User: How can a nanobody cover an exposed hydrophobic patch while accommodating the charges around it? That is the problem on this response regulator from a Dadabacteria bacterium.

Target: MRTSRKTICVVADDVFFSSKIENTAKDLDIGVIKVKNREELPDKIEGKTIDLVIIDLASRKIDAEKVFTKLKNSKKHGKVFCIGYLPHVERELADKFKEKGVDLVIPRSKFSREMSAIIKENLKQQ

Starting nanobody: EVQLQASGGGFVQPGGSLRLSCAASGATFSYYSMGWFRQAPGKEREFVSAIELNGGAIHYYADSVKGRFTISRDNSKNTVYLQMNSLRAEDTATYYCAWEVSDGNRGDLVYWGQGTQVTVSS

Co-folded model of the target and the binder:
């Protein structure tokens, strides 16, 4: 019986893939804070401990670059491990975020196939 | 405005099969994703399967249905299908389809169908 659980922050605005992430985290007894736009980010994570950040790097409505930059500049959250996912065809976008310091950039298809394992592995390194 | 009509539910024995359909009609939109959720009595709604069209079509599934369910679409009919094989009692739920579309000026919109009941019982 655990008395505390890890919490992940999911930055995504889609209805399906983010729901798969939420369901997978729930099955692993991991708390989820979902951020659907840049405007709600400060209120949802302020004062909270975040063990992993997952960002939809190709979101149509969320400026992933601005969100990542804001997180990296945060004293409390700047060192939290960050996974970015995107369609595999977005090679230039993937390279851009790797250069900006996203810790793991993965294709959406790979993330979908291996989601539980990827989340568990990257939470353990905390 | 998009309207979604879900159908194909019913009663089936364990091990059986059903095929759900969800037809979209209404105004013309760019579609990003279409898929299925389900909700059993007393439980939260859960993701089942989706087709993501952005950046090349990908099909993905909840772990609990992978290998048993297959999602597909027919663009000429604006219809998404869920082929459900090897059905189990725990698949009993109301199945809801959803379509994520782009209204270029207003951003992304999500439309929900009314649901279709699937009951798996011996």
């Amino acid at each position: 019986m655990r008395t505390s659980r890890k919490t992940i922050c999911v930055v995504a605005d889609d209805v399906f893939f983010s729901s798969k992430i939420e369901n997978t985290a729930k099955d692993l007894d991991i708390g989820v804070i979902k951020v659907k736009n840049r405007e709600e980010l400060p209120d949802k994570i302020e004062g909270k401990t975040i063990d992993l950040v997952i960002i939809d790097l190709a979101s149509r409505k969320i400026d992933a670059e601005k969100v990542f930059t804001k997180l990296k500049n945060s004293k409390k959250h700047g060192k939290v491990f960050c996974i970015g996912y995107l369609p595999h065809v977005e090679r230039e976008l993937a390279d851009k975020f790797k250069e900006k310091g996203v810790d793991l950039v993965i294709p959406r298809s790979k993330f979908s196939r291996e989601m539980s394992a990827i989340i568990k592995e990257n939470l353990k390194q905390q | 405005e998009v309207q979604l009509q879900a159908s194909g539910g019913g009663f089936v024995q364990p091990g059986g099969s059903l095929r759900l359909s969800c037809a979209a009609s209404g105004a013309t939109f760019s579609y990003y994703s279409m898929g299925w959720f389900r909700q059993a009595p007393g439980k939260e709604r859960e993701f089942v399967s989706a087709i993501e069209l952005n950046g090349g079509a990908i099909h993905y599934y909840a772990d609990s249905v992978k290998g048993r369910f297959t999602i597909s679409r027919d663009n000429s009919k604006n219809t998404v299908y869920l082929q459900m094989n090897s059905l189990r009692a725990e698949d009993t739920a109301t199945y809801y389809c959803a379509w994520e579309v782009s209204d270029g000026n207003r951003g992304d919109l999500v439309y929900w169908g009314q649901g279709t009941q699937v009951t798996v019982s011996s």

Model: The binder's framework residues Phe37, Phe47, Tyr60 and Trp112 cover the target's helical Val15, Phe16 and Phe17, while its acidic residues pair with target Lys20, Lys26, Arg60 and Arg108. Numbering is sequential along each chain, not an antibody scheme. Every structure and outcome here is a computed prediction rather than a measurement.

User: Each round is compared with the baseline, the best design so far. What do Y32L and G35D do in CDR1?

Model: They bring a large predicted loss. Binder Tyr32 rests against target Arg60 and hydrogen-bonds to it, while binder Gly35 grazes target Phe16. The variant cannot be placed reliably, but leucine lacks the hydroxyl, and aspartate may force a charge against the hydrophobic patch.

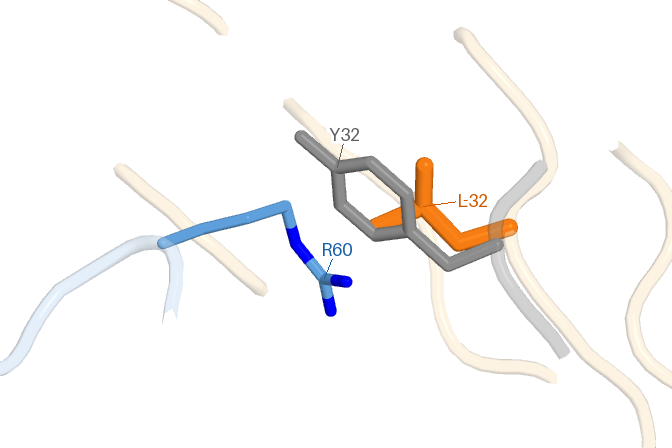
Y32L is overlaid on the baseline pose near target Arg60, with the old side chain gray, the new orange and target residues blue. These views use one predicted model apiece and draw its polar contacts as dashes; the text follows the consensus of the predictions, so the two can differ.

User: What about E52D in CDR2 with G107N in CDR3?

Model: This pair is predicted to boost binding and joins the baseline. Binder Asp52 keeps glutamate's salt bridge to target Arg108, perhaps with less flexibility to lose. Binder position 107 has no stable contact before or after, and neither swap can be credited alone.

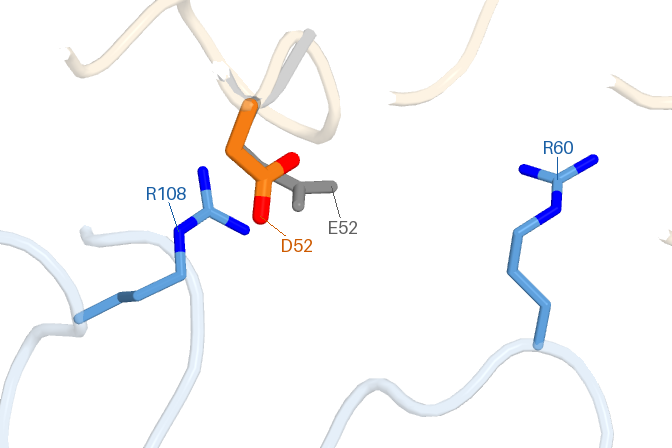
E52D is shown with target Arg60 and Arg108.

User: And G35R with D108R?

Model: They are predicted to be very harmful, and no dependable pose emerges. The binder's CDR3 Asp108 pairs with target Arg60 and touches Lys61, so reversing its charge plausibly causes repulsion. Arginine at binder position 35 may also crowd target Phe16.

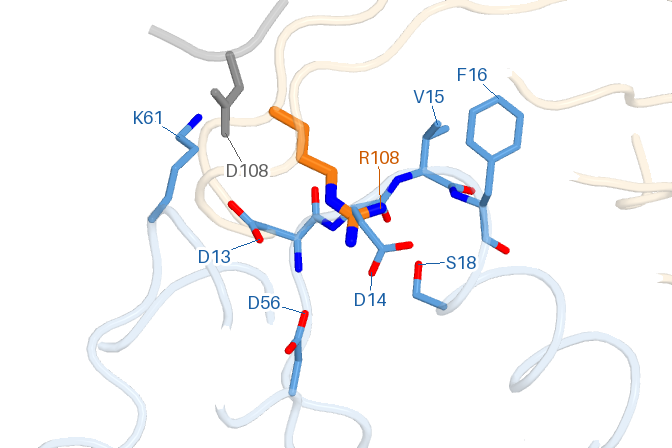
D108R is overlaid on the baseline pose near target Asp13, Asp14 and Lys61.

User: How do G104S and R106G fare in CDR3?

Model: The predicted loss is large. Neither position holds a target contact in either design, yet binder Ile58 leaves target Ser109, and binder Tyr60 leaves target Lys20 and Ser112. Local contacts do not explain this; the loop's shape may change.

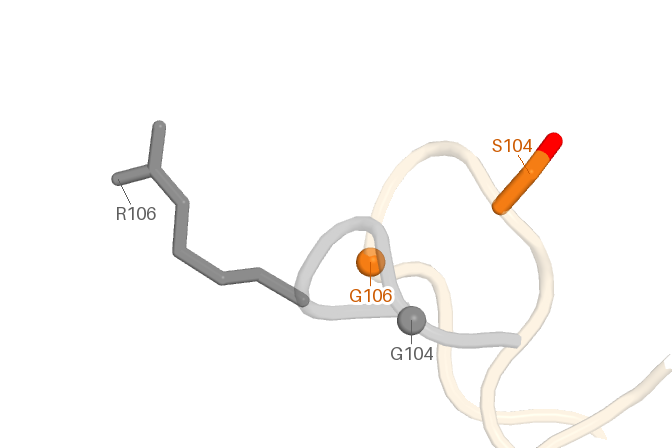
R106G and G104S are shown with no target residue close enough to draw.

User: Suppose R106G comes with Y31L in CDR1?

Model: That is predicted to diminish binding sharply. The nanobody sits differently, with its Gly106 backbone hydrogen-bonding to target His88, while its position 31 still lacks a stable contact. Binder Arg106 may support the loop indirectly, though its swap is never isolated.

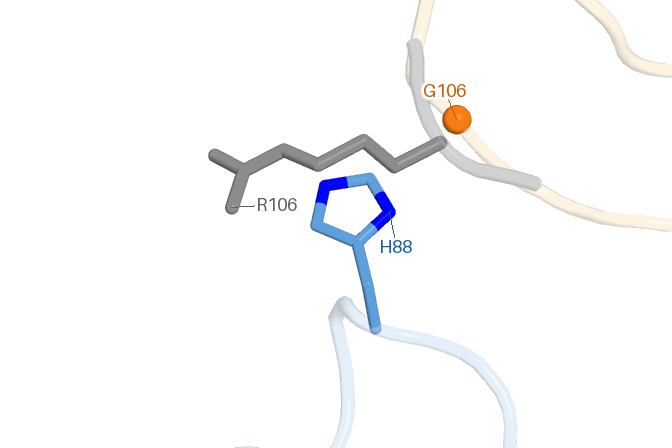
R106G is shown near target His88, with the old binder overlaid on the new pose.

User: What happens with D52E and I58T in CDR2?

Model: They are predicted to be strongly deleterious. Binder Glu52 only brushes target Arg108, and Thr58 gives up isoleucine's packing against target Arg108 and Ser109. Binder Tyr60 also loses its contact with target Phe16 and its hydrogen bond to Phe17. Since glutamate forms the salt bridge in the starting design, the smaller, more polar threonine is the likelier cause.

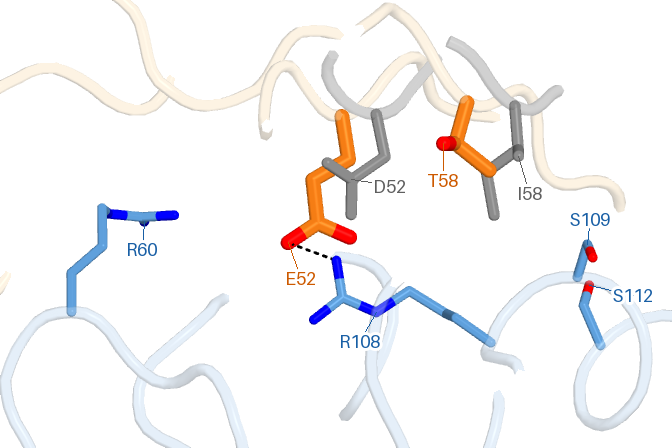
D52E and I58T are shown with target Arg108, Ser109 and Ser112.

User: How about G35E with G56N?

Model: A large predicted loss follows, with no trustworthy pose. Binder Gly56 in CDR2 has no lasting contact to lose, but glutamate at binder position 35 may put bulk and charge beside target Phe16, as aspartate and arginine would.

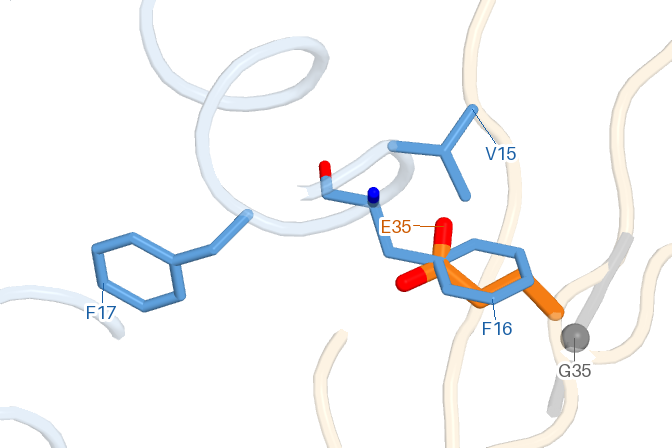
G35E is overlaid on the baseline pose near target Val15, Phe16 and Phe17.

User: What do M34I in CDR1 and E100Y in CDR3 give?

Model: They are predicted to diminish binding greatly. Binder Met34 skims target Phe16, and binder Glu100 lies against target Asp14 and Val15. Tyrosine removes a like-charge pairing with Asp14, but its ring may not fit. The variant's placement is too uncertain to tell.

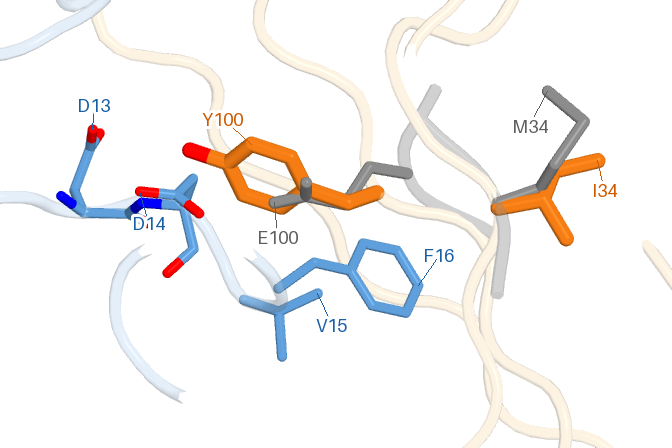
E100Y and M34I are overlaid on the baseline pose near target Asp14, Val15 and Phe16.

User: And A50W in CDR2 with A98Y in CDR3?

Model: The result is a large predicted loss. Both binder alanines touch target Phe16. In the variant's different pose, Tyr98 still reaches it, but Trp50 meets target Lys20 instead. The rings probably fill the space that Phe16 needs.

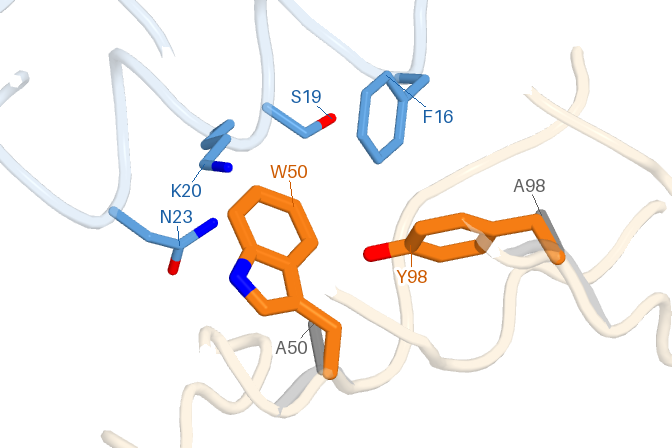
A50W and A98Y are shown near target Phe16 and Lys20, with the old binder overlaid on the new pose.

User: What about I58L with S102R?

Model: These swaps are predicted to be beneficial, and both enter the baseline. Binder Leu58 keeps isoleucine's packing against target Arg108 and Ser109. In CDR3, Ser102 hardly reaches target Arg60, and Arg102 puts a like charge near it. Leucine may fit better, but the contacts do not explain the gain.

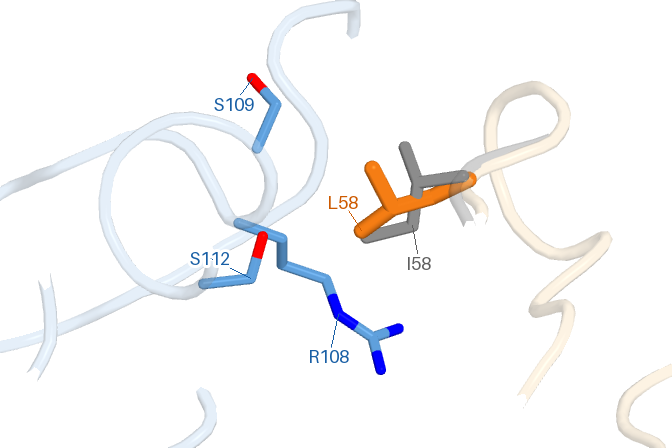
I58L is shown with target Arg108, Ser109 and Ser112.

User: How do D108I and L109T fare in CDR3?

Model: They are predicted to be very harmful. Binder position 108 trades its salt bridge with target Arg60 for packing against Asp13 and Asp14, probably poor partners for isoleucine. Binder position 109 stays without a firm contact. The pose shifts, and although binder Arg102 pairs with target Asp56, binder Phe37, Phe47 and Leu58 each lose some packing.

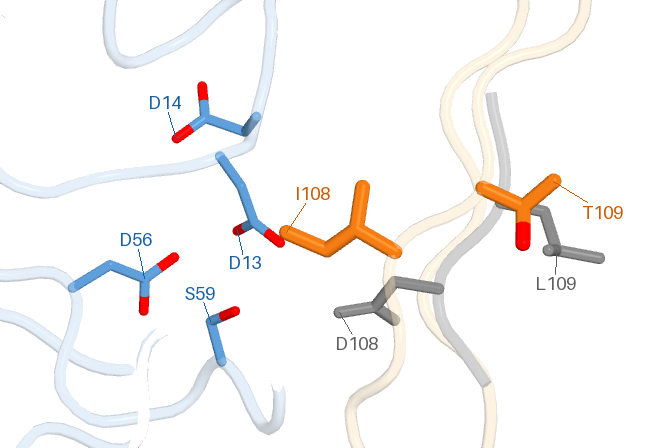
D108I and L109T are shown near target Asp13 and Asp14, with the old binder overlaid on the new pose.

User: And A98W with E100W?

Model: The predicted loss is severe, and the model finds no convincing placement. Binder Ala98 touches target Phe16, while binder Glu100 in this baseline hydrogen-bonds to the backbone of target Val15. Two tryptophans would likely crowd the patch and forfeit that bond.

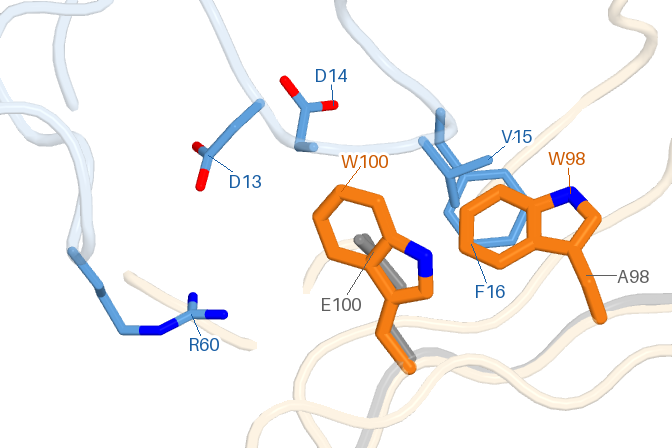
E100W and A98W are overlaid on the baseline pose near target Asp14, Val15 and Phe16.

User: What comes of G35V with A50L?

Model: They are predicted to be highly deleterious. Binder Val35 contacts target Phe16 more fully than glycine does, but the nanobody is repositioned, with its position 50 moving from target Phe16 to Lys20. Even uncharged bulk seems hard to accommodate here.

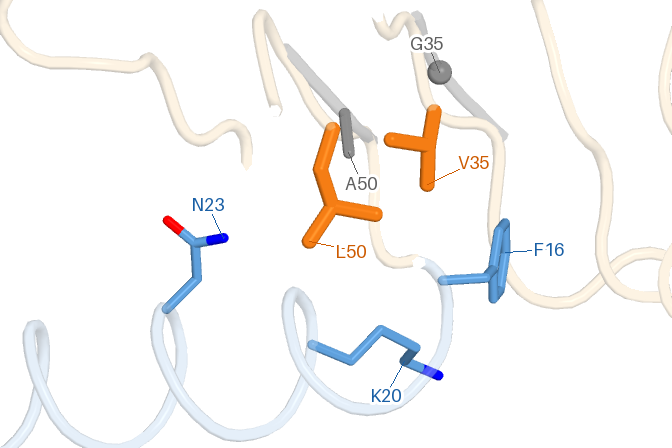
A50L and G35V are shown near target Phe16 and Lys20, with the old binder overlaid on the new pose.

User: What about Y32Q in CDR1 and N54Y in CDR2?

Model: This round gives a predicted loss. Where binder Asn54 makes only glancing contact, Tyr54 lies against target Pro87 and hydrogen-bonds to Glu90. However, binder Gln32 lacks tyrosine's hold on target Arg60, binder Phe47 leaves target Phe16, and binder Asp63 loses its salt bridge to target Lys20. The new contacts apparently do not compensate.

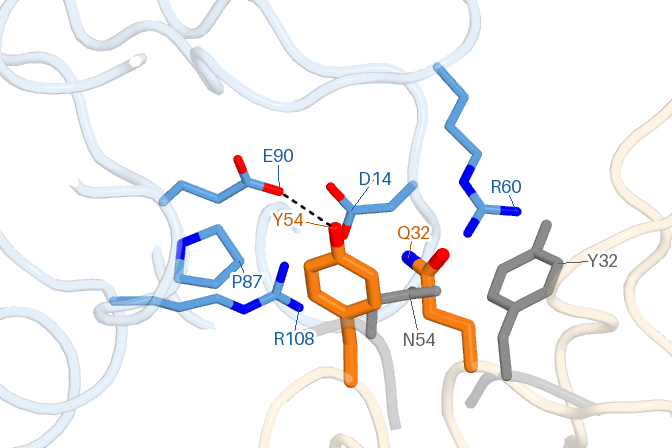
N54Y and Y32Q are shown with target Arg60, Pro87 and Glu90.

User: And L58P with E100R?

Model: They are predicted to diminish binding substantially. Binder Arg100 gains a salt bridge to target Asp14, but loses the hydrogen bond to Val15 and approaches the target's positive Arg108. Binder Pro58 loses leucine's packing, and as the pose shifts, binder Phe47 and Tyr60 leave target Phe16. One favorable charge pair seems unable to offset this.

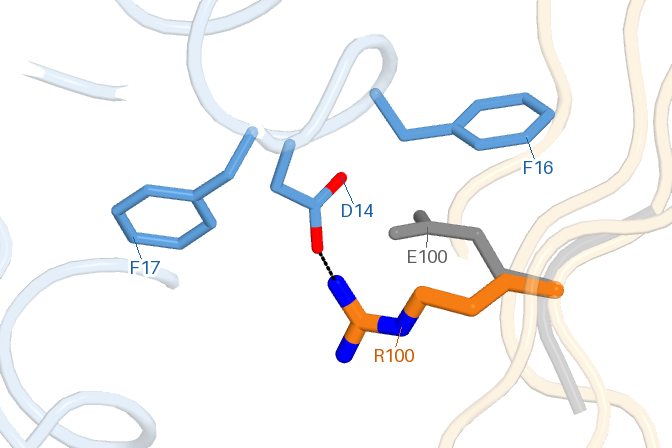
E100R is shown near target Asp14 and Phe16, with the old binder overlaid on the new pose.

User: Which design comes out best overall?

Model: The one carrying E52D, I58L, S102R and G107N, a predicted gain over the start with a confidently modelled interface.

Its sequence: EVQLQASGGGFVQPGGSLRLSCAASGATFSYYSMGWFRQAPGKEREFVSAIDLNGGALHYYADSVKGRFTISRDNSKNTVYLQMNSLRAEDTATYYCAWEVRDGNRNDLVYWGQGTQVTVSS

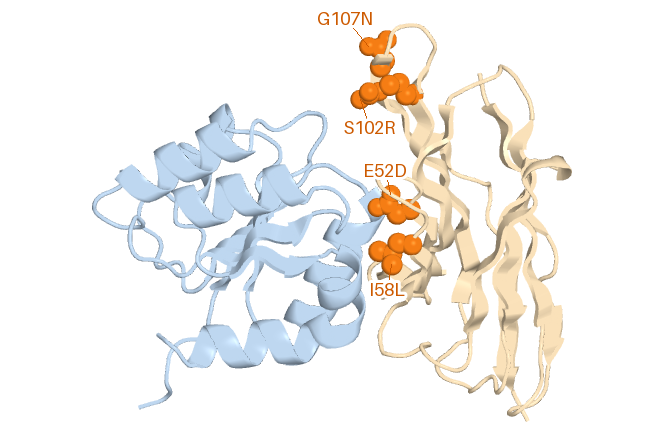
The final complex shows the target in pale blue and the binder in pale orange, with side chains that differ from the start as orange spheres.

User: So what does this target want from a binder?

Model: The predictions favor an aromatic surface of binder Phe37, Phe47, Tyr60 and Trp112 over target Val15, Phe16 and Phe17, with small binder residues at 35, 50 and 98 leaving room for Phe16.

Around that patch, they favor binder Glu44, Asp52, Asp63 and Asp108 facing target Lys26, Arg108, Lys20 and Arg60, respectively. They also favor keeping the binder's Tyr32, Glu100 and Arg106, with leucine or isoleucine at 58.

Because the swaps come in pairs, these preferences are inferences. The predictions argue against adding bulk or charge beside target Phe16, removing the acid at binder position 100 or 108, and trading central packing for new contacts at the edge.